# Substitutions in an antibody Fv facing a basic helical surface

Lysine and arginine pose an awkward problem for a binder, because their charged tips need polar partners or water while their long stems offer nonpolar surface. The site studied here, on a helix-turn-helix (HTH) domain-containing protein from Cytophagales, was rich in both, with a few hydrophobic residues among them. All structures and outcomes described here were predicted by a model, and none was measured.

Target: MEKYITRLAVVDKMIRRKATGSPKELSQKLQISESTVFRLMRTLKANMGLKIEWSAKHHSYVYTSDSQKFNLDRLILSSEE

Starting Fv: VH: QVQLVQSGAEVKKPGASVKVSCKASGYTITNYFIHWVRQAPGQGLEWIGEFYASTGNKNYNEKFKSKATMTVDTSTNTAYMELSSLRSEDTAVYYCASGGLGLRLLAMAYWGQGTLVTVSS VL: DIQMTQSPSSLSASVGDRVTITCSASSSVDSVYWYQQKPGKAPKLLIYDTSNLESGVPSRFSGSGSGTDYTFTISSLQPEDIATYYCQQDLDTPWTFGQGTKVEIK

This is the structural model for those sequences.
């Protein structure tokens, strides 16, 4: 629960730093399963509306738009209600 | 156990360059962020940049972008930072630091002992 | 750049005292990290992600906060806690540290 929210924040920072690597590499860095990585990515993309795509140039997921920004407050309020 | 061991102190004249090394043991350096941080005498900590060798990503503090060059030699598990065109205000202790795994990935969890670079005429 | 302002810049307290250091960010950040630096030594991570203790760090150290205001607390100051303490943000580059808080025993 709190770890999931913390992991979302870490993944956001990794994407902004262009340092996620592949889903497998990210799962190893975070010490979680690949399925949890995909779930975290879906939360960022679908639930939080962030525009994320793979960049071969950077070997990383990257944000492709700044129209929406990561905001833990929205996620916390949503889970409450 | 994780250790970061840095090269020894350097005394340089203005205009010279210096290359500081940071050898890691107890883990593979390419799997972690490697940071460089400086501390001028009697001053606080100032972030120079970070390197993540597995993706090739480098992020520099804009203040140091023309001064510092970060590299990693994966065959020796060693990070390097070269400072060019040294001036007296570059006199400082230079630290390397690295992240951990999991929730500590973005922290500066392990630190080298520091390398004093003195620039004097 | 996000500026991190620590308060106080220095303090003197007795063994057993509760010590509180604040760190204020110029704009909202997600979390902060706290480091201890003893004279002549490298910094040491104490607290990551605002409130998580690094392994081997005594439980008298704690952190809390959100947004722009963060707090670091030593519940019962010990002689070995003489050091300078730094907060740090990693939300936006450059990663910035507070100016430091020097803690002494009187």

Binder residues carry the prefix VH or VL, and residues without a prefix belong to the target. Numbering runs sequentially along each chain, with no antibody scheme applied. Each mutant was compared with the parent sequence, meaning the best design up to that point.

## VH T55F and VH L106Y

VH T55 in CDR-H2 rested against A19 and H59, while VH L106 in CDR-H3 lay on V10, K13 and R17. The mutant carrying aromatics at both positions was predicted to bind far worse than the parent sequence and was dropped. It could not be placed reliably on the target. Either ring might have been too bulky.

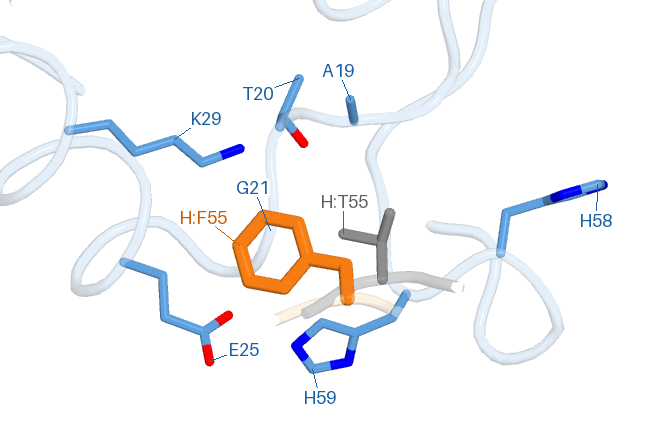
VH T55F near A19, K29, H58 and H59, with the old side chain gray, the new one orange and target residues blue. Throughout, dashed lines are the polar contacts of just the one model drawn; the text follows the consensus of the predictions, so the two can differ.

## VH S54D and VH L106I

VH S54 grazed K29 and H59, and VH L106 packed against V10, K13 and R17. Modelling aspartate and isoleucine in their places suggested essentially unchanged binding, so the parent sequence stayed. VH D54 formed a salt bridge with K29 but approached the like charge of E25, which may have offset it. VH I106 kept K13 and R17 but lost V10.

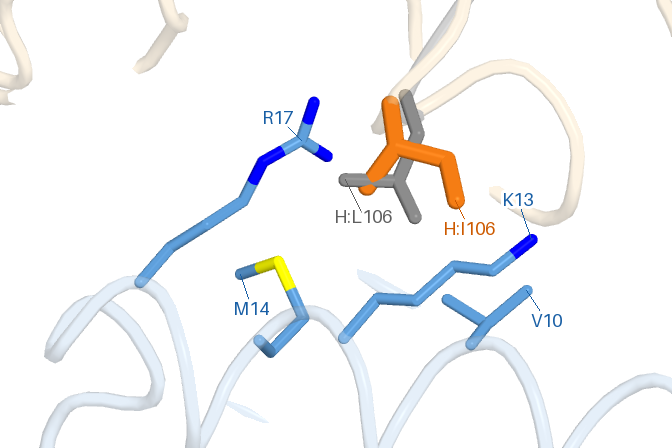
VH L106I beside V10, K13, M14 and R17.

## VH T55N and VL W95Y

VH T55 touched A19 and H59, and VL W95 in CDR-L3 lay against R17. With asparagine and tyrosine substituted, predicted recognition of the target was better, and this mutant became the parent sequence. VH N55 hydrogen-bonded to the backbone of K18 and H58. VL Y95 kept the packing on R17 and added a hydrogen bond to it. Both supplied well-placed polar partners, a plausible source of the gain, though neither was tested alone.

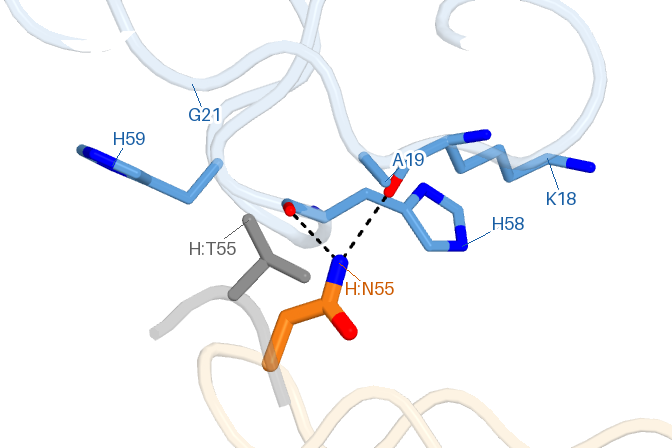
VH T55N among K18, A19, H58 and H59.

## VH L106F and VL D90G

VH L106 now covered V10, K13, M14 and R17, and VL D90 in CDR-L3 formed salt bridges with K13 and R17. Together, phenylalanine and glycine appeared detrimental to predicted binding and were not kept. VH F106 touched the same residues as leucine, but VL G90 made only a backbone hydrogen bond with K13. Lost charge pairing, the larger ring or both could have been responsible.

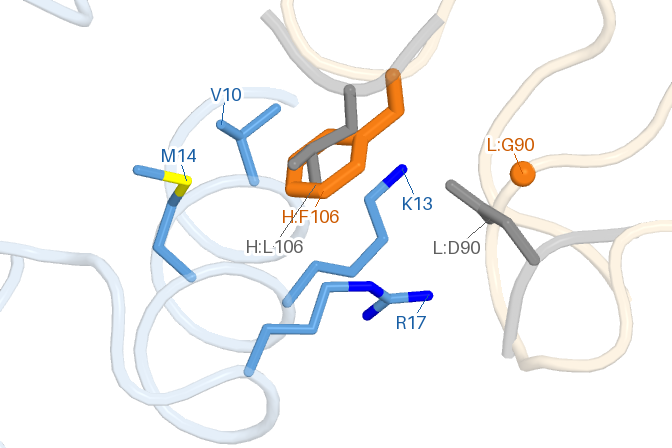
VH L106F and VL D90G facing V10, K13, M14 and R17.

## VL D49T

VL D49 in CDR-L2 packed against T6 and hydrogen-bonded to it. The threonine mutant was expected to bind more tightly than the parent sequence and replaced it. VL T49 kept the packing without the hydrogen bond, so no new contact explained the gain. Perhaps a neutral side chain cost less to desolvate than a carboxylate with no salt bridge to the target.

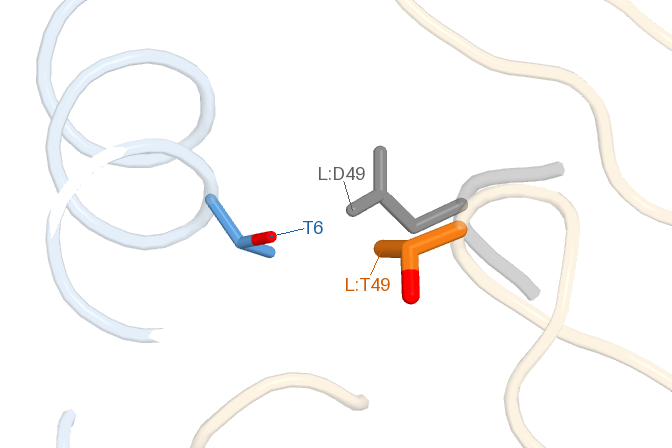
VL D49T next to T6.

## VH N57V and VH L105V

VH N57 in CDR-H2 only brushed R17 and K18, while VH L105 in CDR-H3 packed against M14 and K29. With valine at both positions, the computed verdict was improvement, and this became the parent sequence. VH V57 remained peripheral, VH V105 kept M14 but released K29, and VL L91 gained packing on K13. The shorter VH 105 side chain may have let the loops settle closer, but the contacts gave no clear explanation.

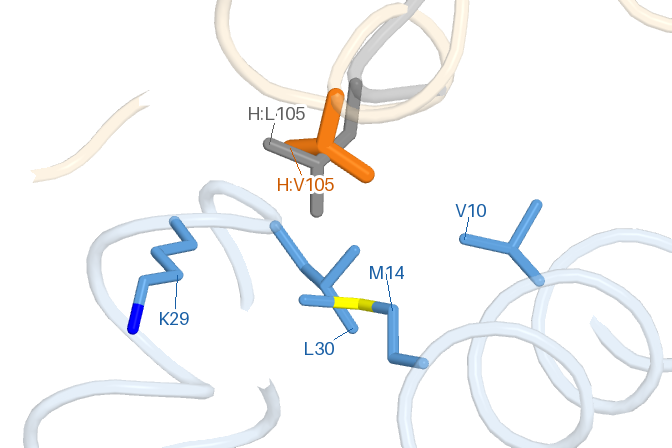
VH L105V near V10, M14, K29 and L30.

## VH G102R and VH L106S

VH G102 in CDR-H3 made a backbone-to-backbone hydrogen bond with K29, and VH L106 lay across K13, M14 and R17. The mutant carrying arginine and serine fell far short of the parent sequence in predicted binding and was discarded. VH R102 engaged Q31, but the K29 bond disappeared, as did the salt bridge from VH E50 to R17. VH S106 lost M14. Replacing glycine may have distorted the loop, and serine probably left nonpolar surface uncovered.

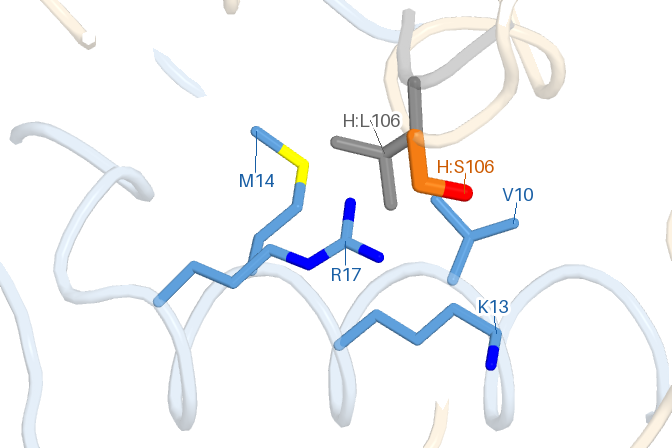
VH L106S opposite V10, K13, M14 and R17.

## VH L106F

Here the leucine against K13, M14 and R17 was the only residue changed. Modelling phenylalanine suggested far poorer binding, so leucine stayed. The ring added contact with V10, yet VL L91 lost its packing on K13. The likely reading was that this space suited a branched aliphatic side chain, and that a rigid ring disturbed its neighbours.

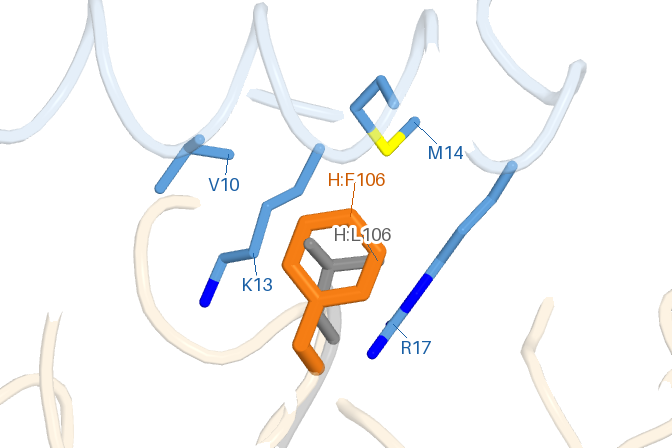
VH L106F against V10, K13, M14 and R17.

## VL T49D and VL D90Y

VL T49 rested on T6, and VL D90 paired with K13 and R17. With aspartate restored at the first position and tyrosine at the second, predicted recognition was far poorer, and the mutant was dropped. VL D49 scarcely reached T6, VL Y90 only grazed K13, and VL D30 and VL L91 lost their packing on that lysine. The reversion undid an earlier gain, and tyrosine probably fitted poorly between the basic side chains.

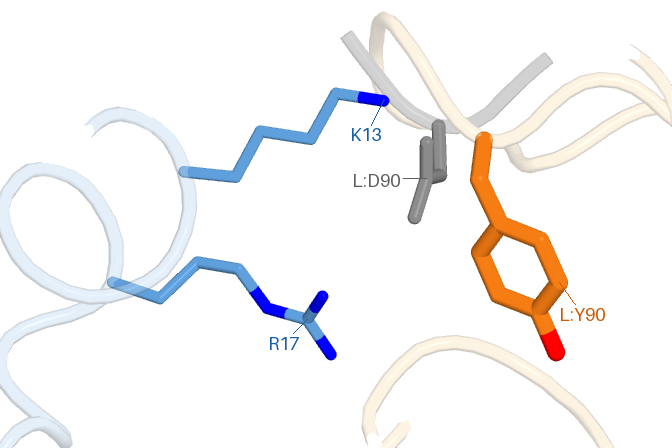
VL D90Y beside K13 and R17.

## VH V57T and VH L103P

VH V57 lightly touched R17, K18 and H58, while VH L103 in CDR-H3 packed against T6 and R7. Threonine and proline together appeared harmful to modelled binding, and the parent sequence was retained. VH T57 stayed marginal, and VH P103 made no lasting target contact. Lost leucine packing or a constrained loop seemed the likelier cause, although neither substitution was isolated.

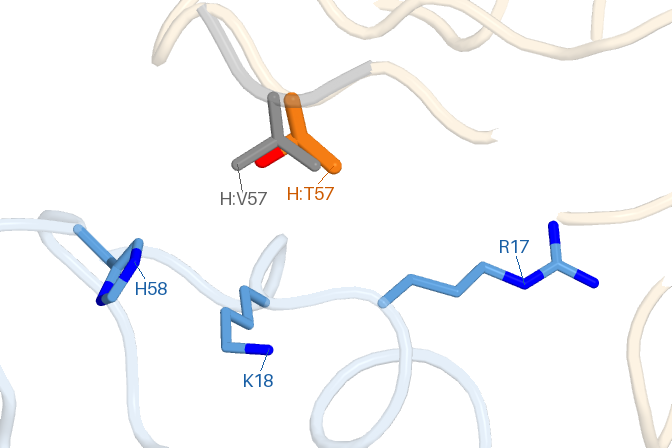
VH V57T near R17, K18 and H58.

## VH N55D and VH L101G

VH N55 bonded to the backbone of K18 and H58, and VH L101 in CDR-H3 lay on K29 and Q31. The aspartate and glycine mutant was expected to bind more weakly and was set aside. VH D55 traded the backbone bonds for a salt bridge with K29, while VH G101 hardly reached K29 or Q31. The new ion pair apparently did not repay those losses.

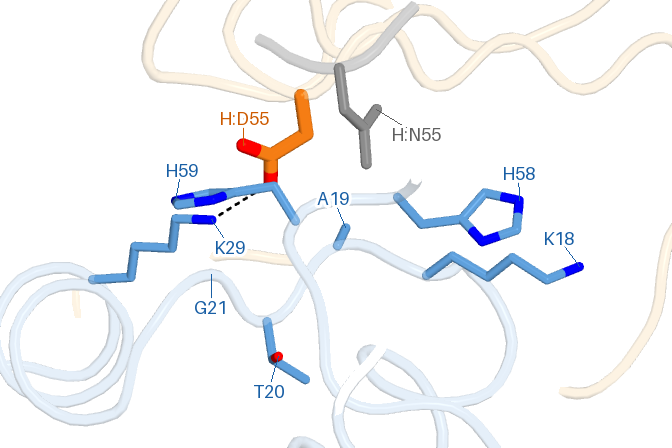
VH N55D among K18, A19, K29 and H58.

## VH N55S and VH L106F

VH N55 held the backbone of K18 and H58, and VH L106 covered K13, M14 and R17. With serine and phenylalanine introduced, the predicted verdict was severe impairment, and neither was kept. VH S55 retained the K18 bond but only packed against H58. VH F106 again reached V10, while VL D90 and VL L91 lost packing on K13. Phenylalanine alone had caused a large drop, so little could be concluded about serine.

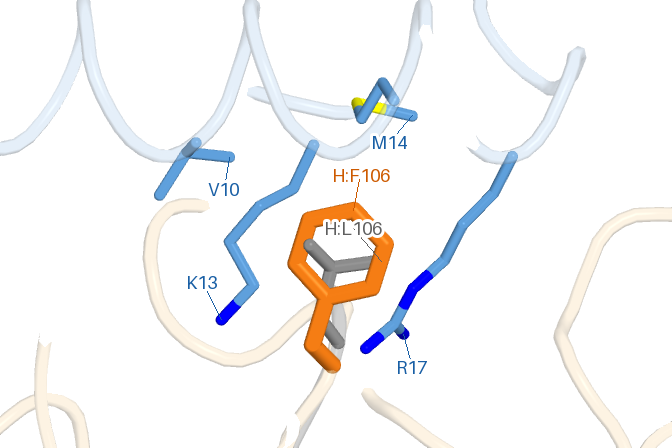
VH L106F alongside V10, K13, M14 and R17.

## VH Y52S and VL D90T

VH Y52 in CDR-H2 packed on A19 and hydrogen-bonded to K29, while VL D90 paired with K13 and R17. The mutant carrying serine and threonine roughly matched the parent sequence in predicted binding and did not replace it. VL T90 hydrogen-bonded to K13 and kept a backbone bond with R17. VH S52 only skimmed A19, but VH S54 took over the bond to K29. Compact polar groups apparently compensated, suggesting that these salt bridges were dispensable in this combination.

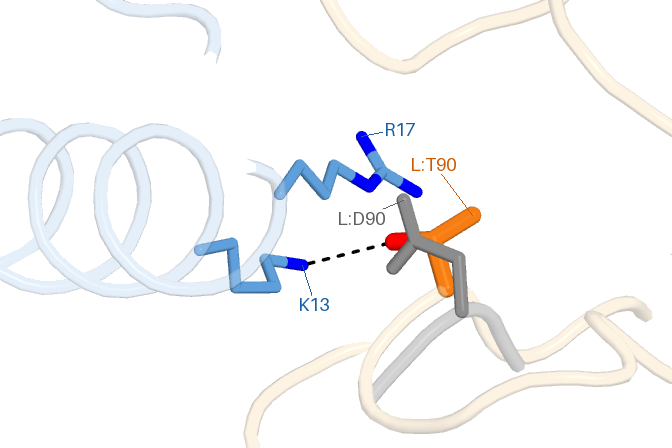
VL D90T facing K13 and R17.

## VH L106W and VL D90Y

VH L106 and VL D90 both contacted K13 and R17, and the leucine also touched M14. Modelling tryptophan and tyrosine suggested far poorer binding, and the mutant was discarded. No dependable binding arrangement emerged, plausibly because large rings crowded the same stretch of helix.

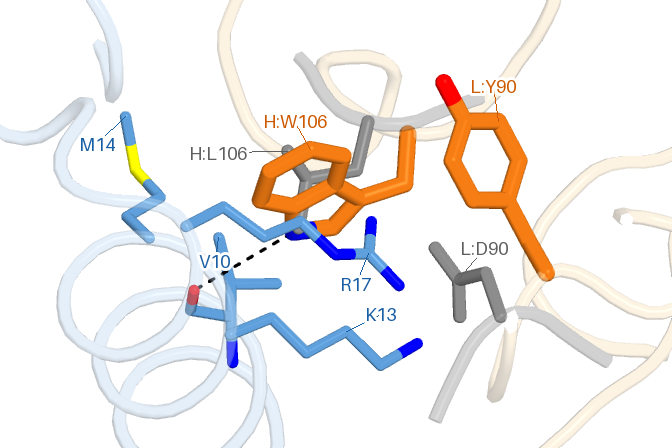
VH L106W and VL D90Y near V10, K13, M14 and R17.

## VH A107I and VL D90E

VH A107 in CDR-H3 had no persistent target contact, whereas VL D90 bridged K13 and R17. With isoleucine and glutamate, predicted recognition was far poorer, and the parent sequence stood. VL E90 paired only with R17, and VL D30 and VL L91 lost packing on K13. The longer acid may have been misaligned. VH I107 still made no steady contact but could have disturbed the loop internally.

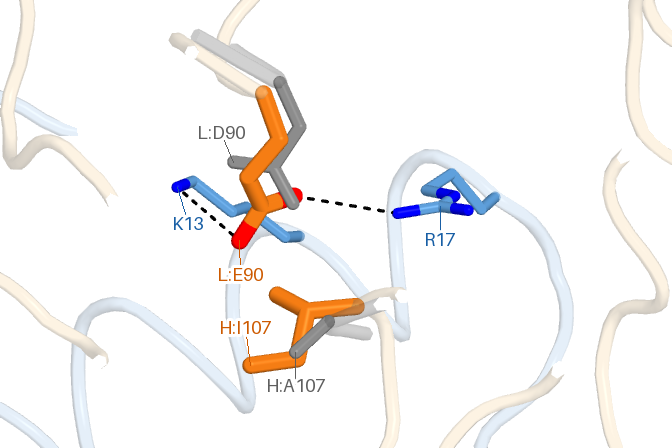
VL D90E and VH A107I, with K13 and R17.

## Final sequence and site preferences

The best design carried VH T55N, VH N57V, VH L105V, VL D49T and VL W95Y. It was predicted to bind far better than the starting Fv, with a confidently modelled interface.

Final Fv: VH: QVQLVQSGAEVKKPGASVKVSCKASGYTITNYFIHWVRQAPGQGLEWIGEFYASNGVKNYNEKFKSKATMTVDTSTNTAYMELSSLRSEDTAVYYCASGGLGLRVLAMAYWGQGTLVTVSS VL: DIQMTQSPSSLSASVGDRVTITCSASSSVDSVYWYQQKPGKAPKLLIYTTSNLESGVPSRFSGSGSGTDYTFTISSLQPEDIATYYCQQDLDTPYTFGQGTKVEIK

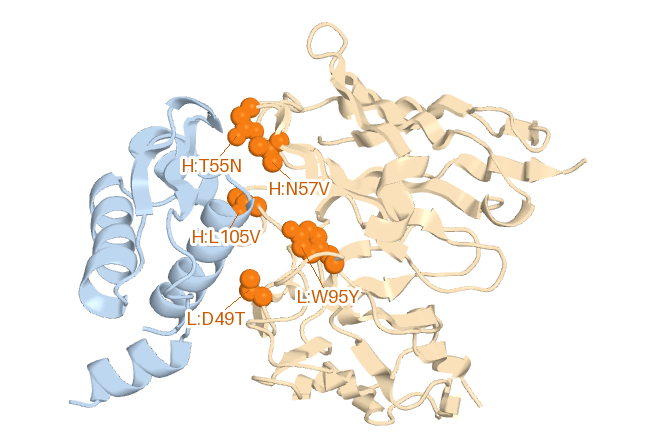
The final complex, with the target pale blue, the binder pale orange and side chains differing from the start as orange spheres.

The modelled interface centred on K13, M14 and R17. The predictions favored leucine at VH 106 across these residues, with isoleucine tolerated in one pairing, and a compact polar residue, aspartate or possibly threonine, at VL 90. VH E50 and VL Y95 also met R17, while VL D30 paired with K13 and VL D92 with R16.

Around this core, the favored design used asparagine at VH 55 for backbone hydrogen bonds and neutral threonine at VL 49 against T6. It had valines at VH 57 and VH 105, leucines at VH 101 and VH 103 for packing, and glycine at VH 102 against the K29 backbone.

The predictions argued most clearly against aromatics at VH 106. With less certainty, because the substitutions came in pairs, they disfavored serine there, tyrosine or glutamate at VL 90, and replacing VH 101 to 103 with glycine, arginine and proline respectively. Mutants with an added acid near K29 brought no predicted gain, so even this basic surface appeared to favor side chains that fitted over extra negative charge.